# Fitting a nanobody to ribosomal protein uS10

How does a binder cover a surface that mixes oily side chains, charges and exposed backbone? Burying the oily parts is generally favorable, but each polar group stripped of water needs a new partner. That is the problem at this site on uS10, a protein of the bacterial small ribosomal subunit. All structures and outcomes here are computed, not measured.

Target sequence: MAKQKIRIRLKAYDHKILDQSAEKIVDTAKRSGANVSGPIPLPTEKAVYTILRAVHKYKDSREQFEMRTHKRLIDILNPTPQTVDALMRLDLPSGVDIEIKL

Starting nanobody: EVQLVESGGGLVQPGGSLRLSCAASGFSFSFAWMSWVRQAPGKGLEWIGRITSSGSADYNPSLQSLVTISRDNSKNTLYLQMNSLRAEDTATYYCARQKYIYAHELDYWGQGTTVTVSS

Predicted starting complex, target first:
Amino acid sequence: MAKQKIRIRLKAYDHKILDQSAEKIVDTAKRSGANVSGPIPLPTEKAVYTILRAVHKYKDSREQFEMRTHKRLIDILNPTPQTVDALMRLDLPSGVDIEIKL
Amino acid sequence: EVQLVESGGGLVQPGGSLRLSCAASGFSFSFAWMSWVRQAPGKGLEWIGRITSSGSADYNPSLQSLVTISRDNSKNTLYLQMNSLRAEDTATYYCARQKYIYAHELDYWGQGTTVTVSS
Repeated sequence: MAKQKIRIRLKAYDHKILDQSAEKIVDTAKRSGANVSGPIPLPTEKAVYTILRAVHKYKDSREQFEMRTHKRLIDILNPTPQTVDALMRLDLPSGVDIEIKL
Repeated sequence: EVQLVESGGGLVQPGGSLRLSCAASGFSFSFAWMSWVRQAPGKGLEWIGRITSSGSADYNPSLQSLVTISRDNSKNTLYLQMNSLRAEDTATYYCARQKYIYAHELDYWGQGTTVTVSS
């Protein structure tokens, strides 16, 4: 039988809620009897925004804002239907985007 | 590619029973939470119920006495058993897959099968 795996990617701007959510997923999967690999940090995605403000008579002013998307990868190995049911019942905070591959 | 194909609809007399099937392919059916939803002509969508990966089902309270959801993971098939059918149960019936971890969202839908309850 080929090994079964659930791959979960987590994304958030707030790394604290990201790590809390990753911990909940890992703990839940382990309690169901599945093996867990991760959470592994993936490269942070950056977006830089420039706002032009004409606040000075003689010179344009600029403000730059940086948005960072933090990412984590979790692999759940040999999951059972009970593993999936437990994960589906998790109450995760808003602001965490989750992508799952089975 | 995810595919969901409903079957088993048709014309049935009031008080009759009908079992609908939903054949699934393109995903790990045994790990999916699945729902049934219906839409009567000219009406909005009405959620019927869902079944978890382990086989536990929850139902719309207004329909709970009339319906039973089951699954056969060896056949990748979801079932809806309907009993004591009434004219108001005339509708198009859809099976749908629930998005993993976001159990309140349905991400893939079948084309539907039509049930008509009439004398």

Numbering runs sequentially along each chain, with no antibody scheme. The nanobody's binding loops are CDR1, CDR2 and CDR3. Each mutant is made from the best design so far, the baseline, and compared with it.

## CDR1 and the target helix

Q: Does W33Y, in CDR1, weaken or strengthen the predicted grip?

A: It weakens it greatly. The binder's W33 hydrogen-bonds to target D85 and lies against D85, M88 and R89 on a helix. With tyrosine, no reliable pose emerges, which suggests that a smaller aromatic group cannot do both jobs.

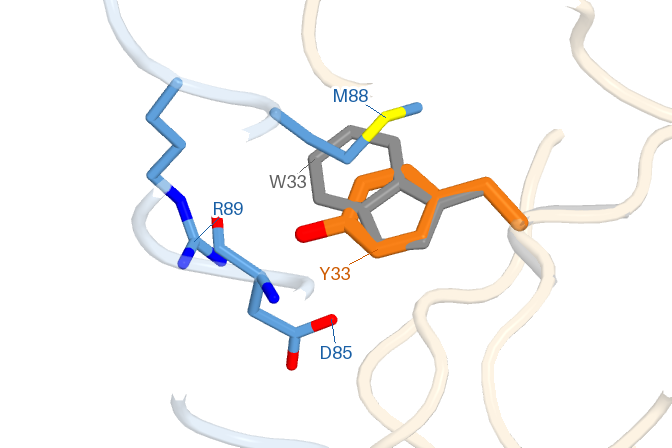
W33Y laid onto the baseline pose, with the old side chain gray, the new one orange and target D85, M88 and R89 blue. The close-ups each come from a single predicted structure, whose polar contacts are dashed; a bond that most other predictions lack is treated as absent in the text.

Q: Does W33L retain, exceed or fall short of the baseline's predicted binding?

A: It falls far short, again without a dependable pose. Leucine is hydrophobic but lacks tryptophan's broad ring and side-chain hydrogen-bond donor, both plausibly needed here. W33 stays.

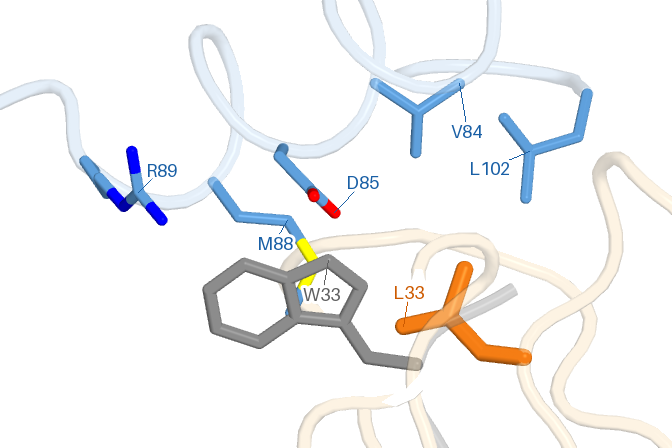
W33L beside target V84, D85, M88 and R89.

## CDR3 and CDR2 along loop, strand and helix

Q: Is the Y102R mutant, edited in CDR3, predicted to bind more tightly?

A: Yes, and it becomes the baseline. Tyrosine hydrogen-bonds to the backbone of target V96 and rests on I98. Arginine bonds to the target loop's backbone at L92, P93 and V96, probably because its several donors suit a cluster of carbonyl oxygens.

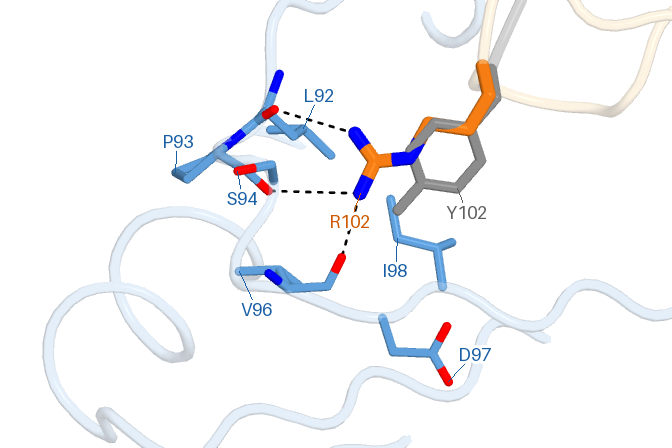
Y102R with target L92, P93, V96 and I98.

Q: What does S53L, in CDR2, do to the modelled grip?

A: It weakens it, so serine stays. S53 sits against target P81 and V84, with its backbone bonded to D85. The mutant cannot be placed confidently; leucine may be too bulky for so close an approach.

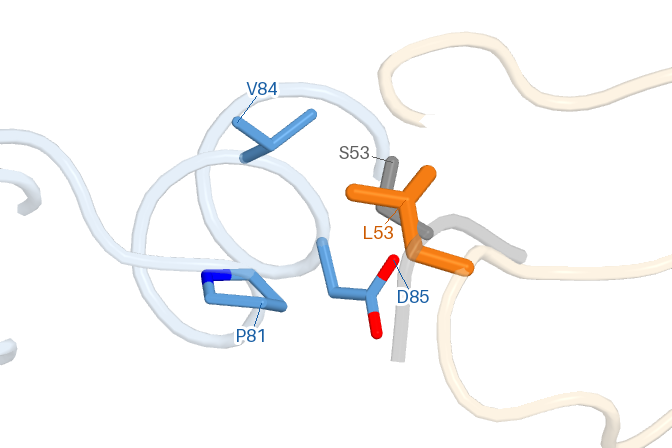
S53L near target P81, V84 and D85.

Q: How does I101L, in CDR3, compare with the baseline's expected binding?

A: It retains it, and is not adopted. Both isomers touch target L87, I98 and I100, and leucine adds L92. This hydrophobic patch appears to accept either shape.

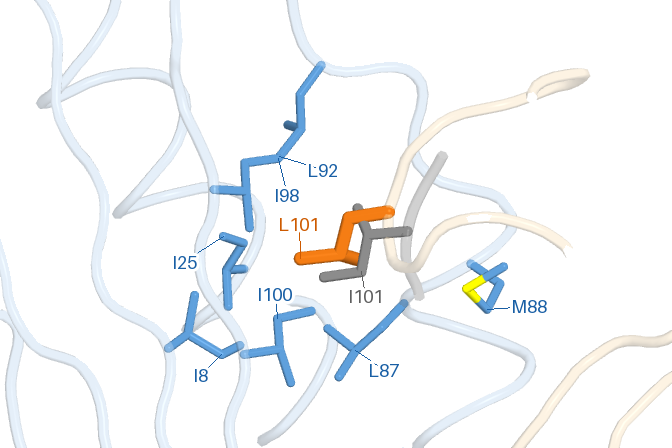
I101L among target L87, L92, I98 and I100.

Q: Does K99R, also in CDR3, tighten computed binding?

A: No, it is essentially unchanged, and lysine stays. Lysine only grazes target M88, while arginine brushes M88, D97 and I98. Neither seems engaged enough for the swap to matter.

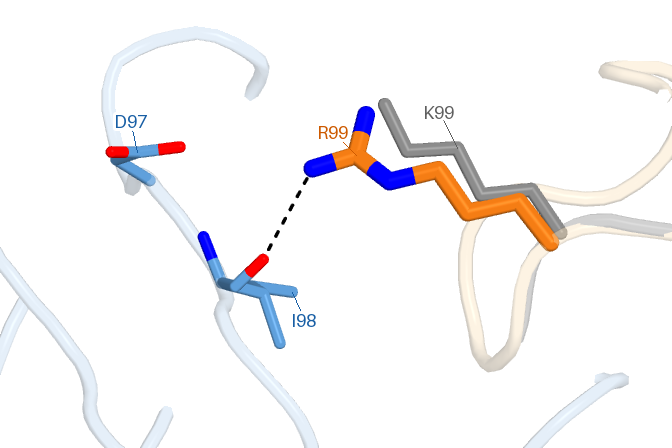
K99R beside target D97 and I98.

Q: Does S54K, in CDR2, strengthen or weaken the predicted hold?

A: It weakens it sharply and is dropped. S54 bonds to target D85 through both backbone and side chain, whereas the mutant has no trustworthy pose. Lysine's charge complements aspartate, but its length may not fit.

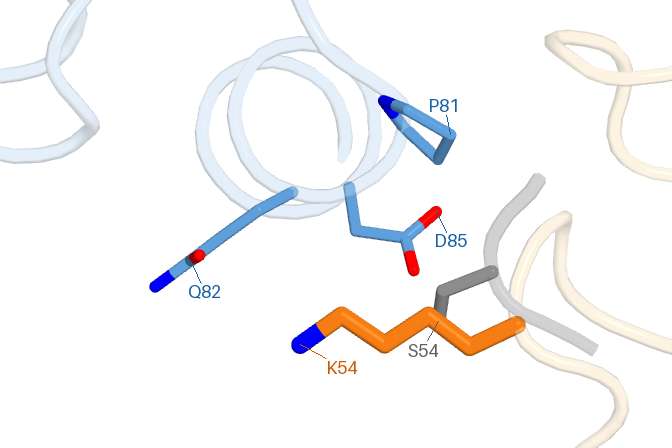
S54K with target P81, Q82 and D85.

## CDR1 and CDR3 around the helix ends

Q: Do S28I in CDR1 and Q98N in CDR3 together retain, exceed or fall short of the baseline's modelled binding?

A: They exceed it, and both carry forward. Binder position 28 skims target L102 before and after, adding Q4, while position 98 still just grazes M88. Elsewhere, the binder's Y100 and A103 settle against target M88, and its I101 leaves target L87. The benefit may be indirect, and neither edit can be credited alone.

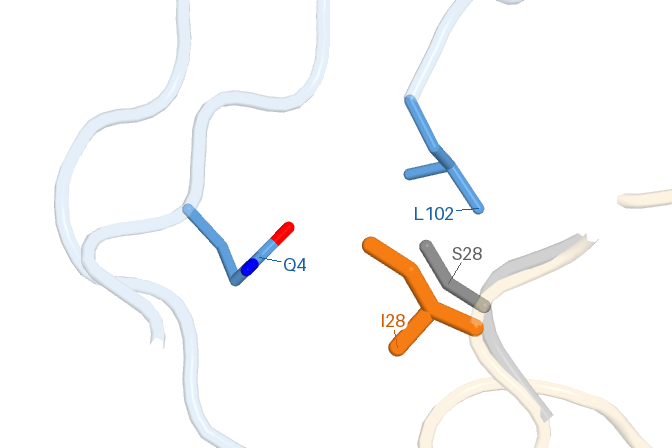
S28I near target Q4 and L102.

Q: Is the F31V mutant, edited in CDR1, expected to bind more tightly?

A: No; predicted binding is far weaker, so F31 stays. Its ring spans target Q4, P79, T80, P81 and V84, of which valine reaches only V84. Hydrophobic character without that reach seems insufficient.

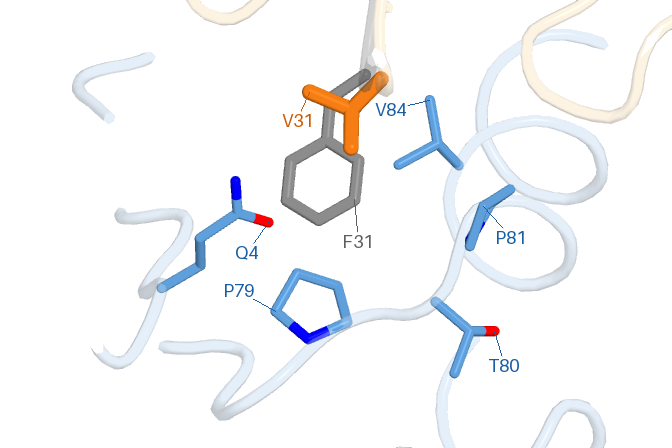
F31V with target Q4, P79, T80, P81 and V84.

Q: Which way does A103R, in CDR3, move the computed grip?

A: It strengthens it and joins the baseline. Alanine touches only target M88. Arginine lies along M88 and R89, bonds to the backbone of M88, R89 and L90, and forms a salt bridge with D91. Free carbonyls at a helix end, with an acid nearby, likely make a good home for its positive charge.

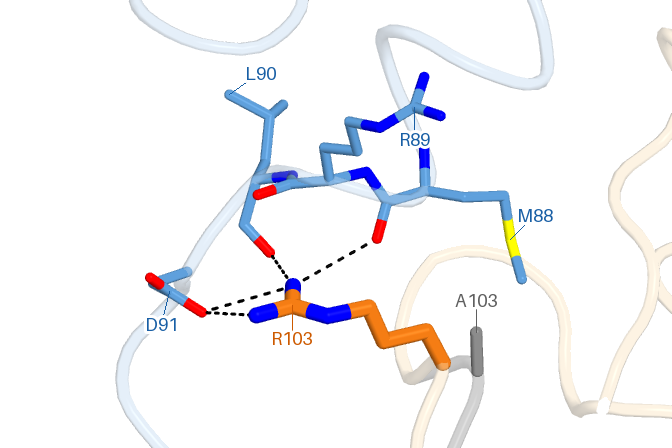
A103R beside target M88, R89, L90 and D91.

Q: Does R102Y match, exceed or fall short of this baseline's predicted binding?

A: It falls short, and arginine stays. Tyrosine bonds to the backbone of target V96 and I98 but gives up arginine's bonds to L92 and P93. The earlier preference therefore holds with a second arginine next door.

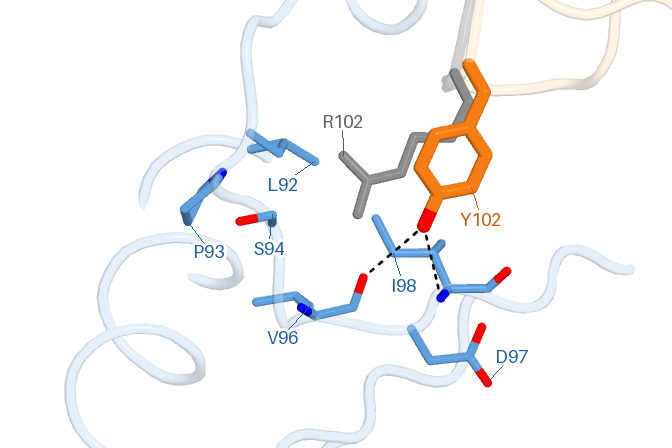
R102Y with target L92, P93, V96 and I98.

## Contacts across the three loops

Q: Do S53R and R103I together tighten modelled binding?

A: No; it is far weaker, and neither is kept. In the baseline, S53 bonds to target D85 and R103 pairs with target D91, but the mutant has no credible placement. Crowding at the helix, loss of the salt bridge, or both could be responsible.

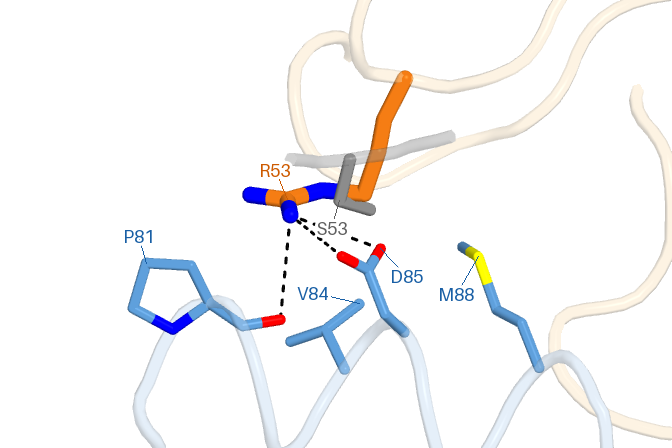
S53R near target P81, V84, D85 and M88.

Q: Do F31R and R102E together weaken or strengthen the expected grip?

A: They weaken it severely, leave the pose uncertain and are discarded. One puts a charge where the binder's ring covers target P81 and V84. The other offers an acid to the backbone oxygens that arginine bonds to. Either could hurt, and this mutant cannot separate them.

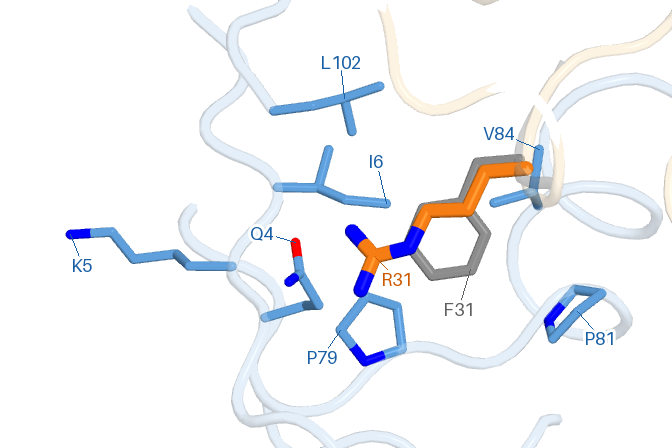
F31R laid onto the baseline pose, with target Q4, P79, P81, V84 and L102.

Q: Where does Y100R, in CDR3, stand against the baseline's computed binding?

A: It falls far short, so tyrosine stays. Arginine keeps tyrosine's contacts with target I100 and L102 and even adds M88. However, the binder's R102 loses its bonds to target L92, P93 and V96. The aromatic ring may help hold CDR3 in position.

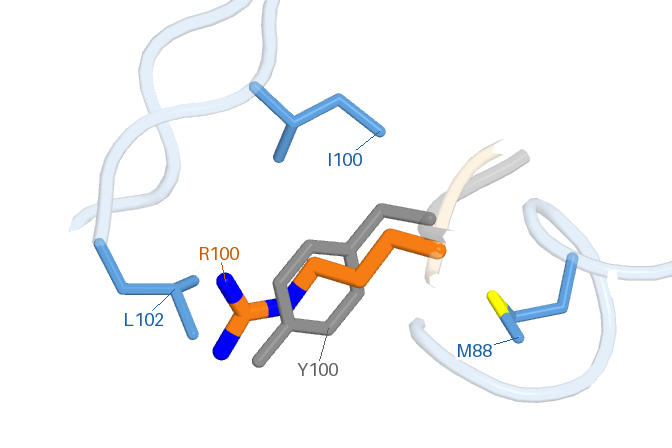
Y100R with target M88, I100 and L102.

## The helix face and the neighboring strand

Q: Is the S53T mutant predicted to bind more tightly?

A: Yes, and it becomes the baseline. Threonine keeps serine's bonds to target D85 and its contact with P81, adding a bond to the P81 backbone and packing against D85. The binder's S54 loses its own bonds to D85, a cost the snugger fit apparently outweighs.

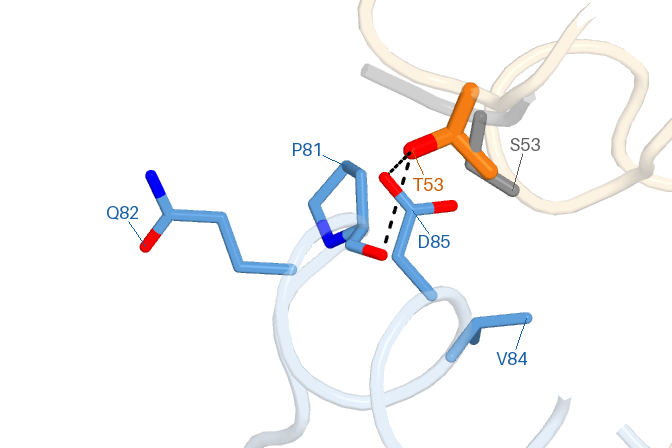
S53T beside target P81, Q82, V84 and D85.

Q: Does R102K strengthen or weaken the modelled grip?

A: It weakens it and is not kept. Lysine still touches target I98 but makes none of arginine's bonds to L92, P93 and V96. Since both are positive, arginine's flat array of donors seems to matter beyond charge.

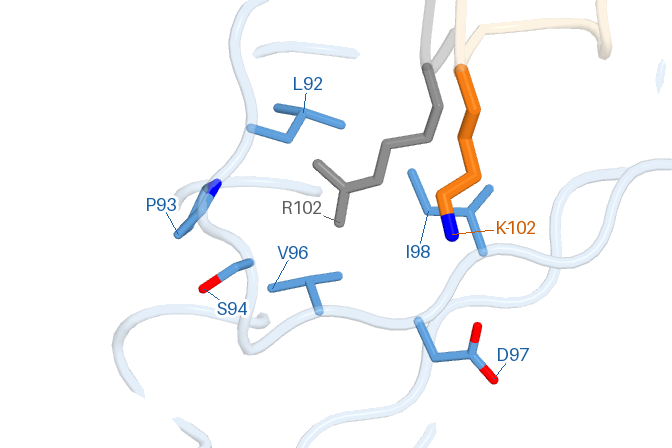
R102K with target L92, P93, V96 and I98.

Q: On the present baseline, does I101L retain, exceed or fall short of predicted binding?

A: It retains it, and isoleucine stays. Leucine adds target I8, L87 and L92 to the existing contacts with I98 and I100. The contacts do not explain why this wider reach brings no gain.

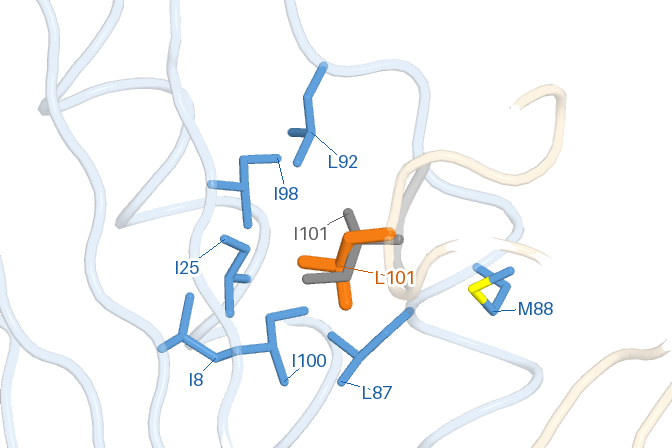
I101L among target I8, L87, L92, I98 and I100.

Q: Does T53L give tighter computed binding?

A: No; it is much weaker, and the edit is dropped. Leucine rests on target P81 and V84 but forfeits threonine's hydrogen bonds to P81 and D85. Oily contact appears to be a poor substitute.

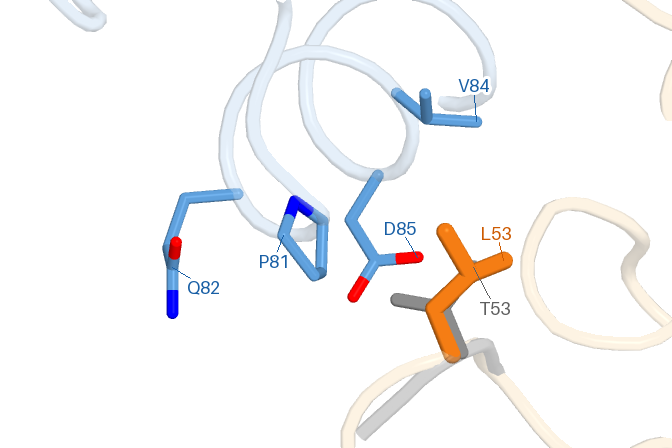
T53L near target P81, V84 and D85.

Q: Does T53H weaken or strengthen the predicted grip?

A: It weakens it greatly, so threonine stays. Histidine keeps a bond to the target's P81 backbone but loses those to D85. The binder's W33 also loses its bond to D85, and its F31 leaves target T80 and P81, suggesting that the bulky ring disturbs neighboring contacts.

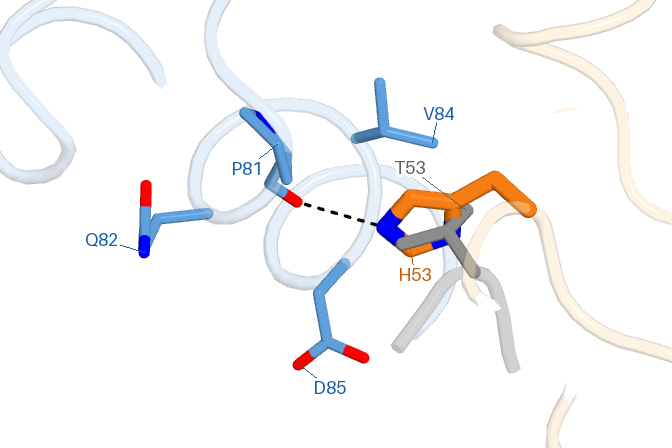
T53H with target P81, Q82, V84 and D85.

## The whole interface

The best design overall carries S28I, S53T, Q98N, Y102R and A103R. It has a confidently modelled interface and is predicted to bind far better than the start.

Final sequence: EVQLVESGGGLVQPGGSLRLSCAASGFIFSFAWMSWVRQAPGKGLEWIGRITTSGSADYNPSLQSLVTISRDNSKNTLYLQMNSLRAEDTATYYCARNKYIRRHELDYWGQGTTVTVSS

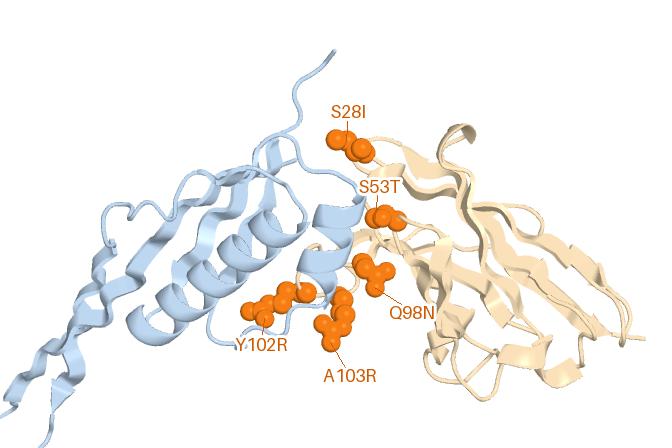
The final complex, with the target pale blue, the binder pale orange and side chains that differ from the start as orange spheres.

Along the target helix, the predictions favor large aromatics and one small polar residue: binder F31 over target P79 to P81 and V84, binder W33 against target D85, M88 and R89, and threonine at binder position 53, bonded to target P81 and D85.

In CDR3, they favor tyrosine at 100 and either isoleucine or leucine at 101, against the target's hydrophobic strand. Arginine suits both 102, where it meets the target loop's backbone, and 103, where it meets the helix end and target D91. The edits at binder positions 28 and 98 are supported only as a pair.

The predictions argue against shrinking the binder's aromatics at 31 and 33, placing bulky residues at 53 or lysine at 54, and putting arginine at 100. Positive charge seems useful where the side chain also finds hydrogen-bond partners, and at binder position 102 even lysine is no substitute for arginine.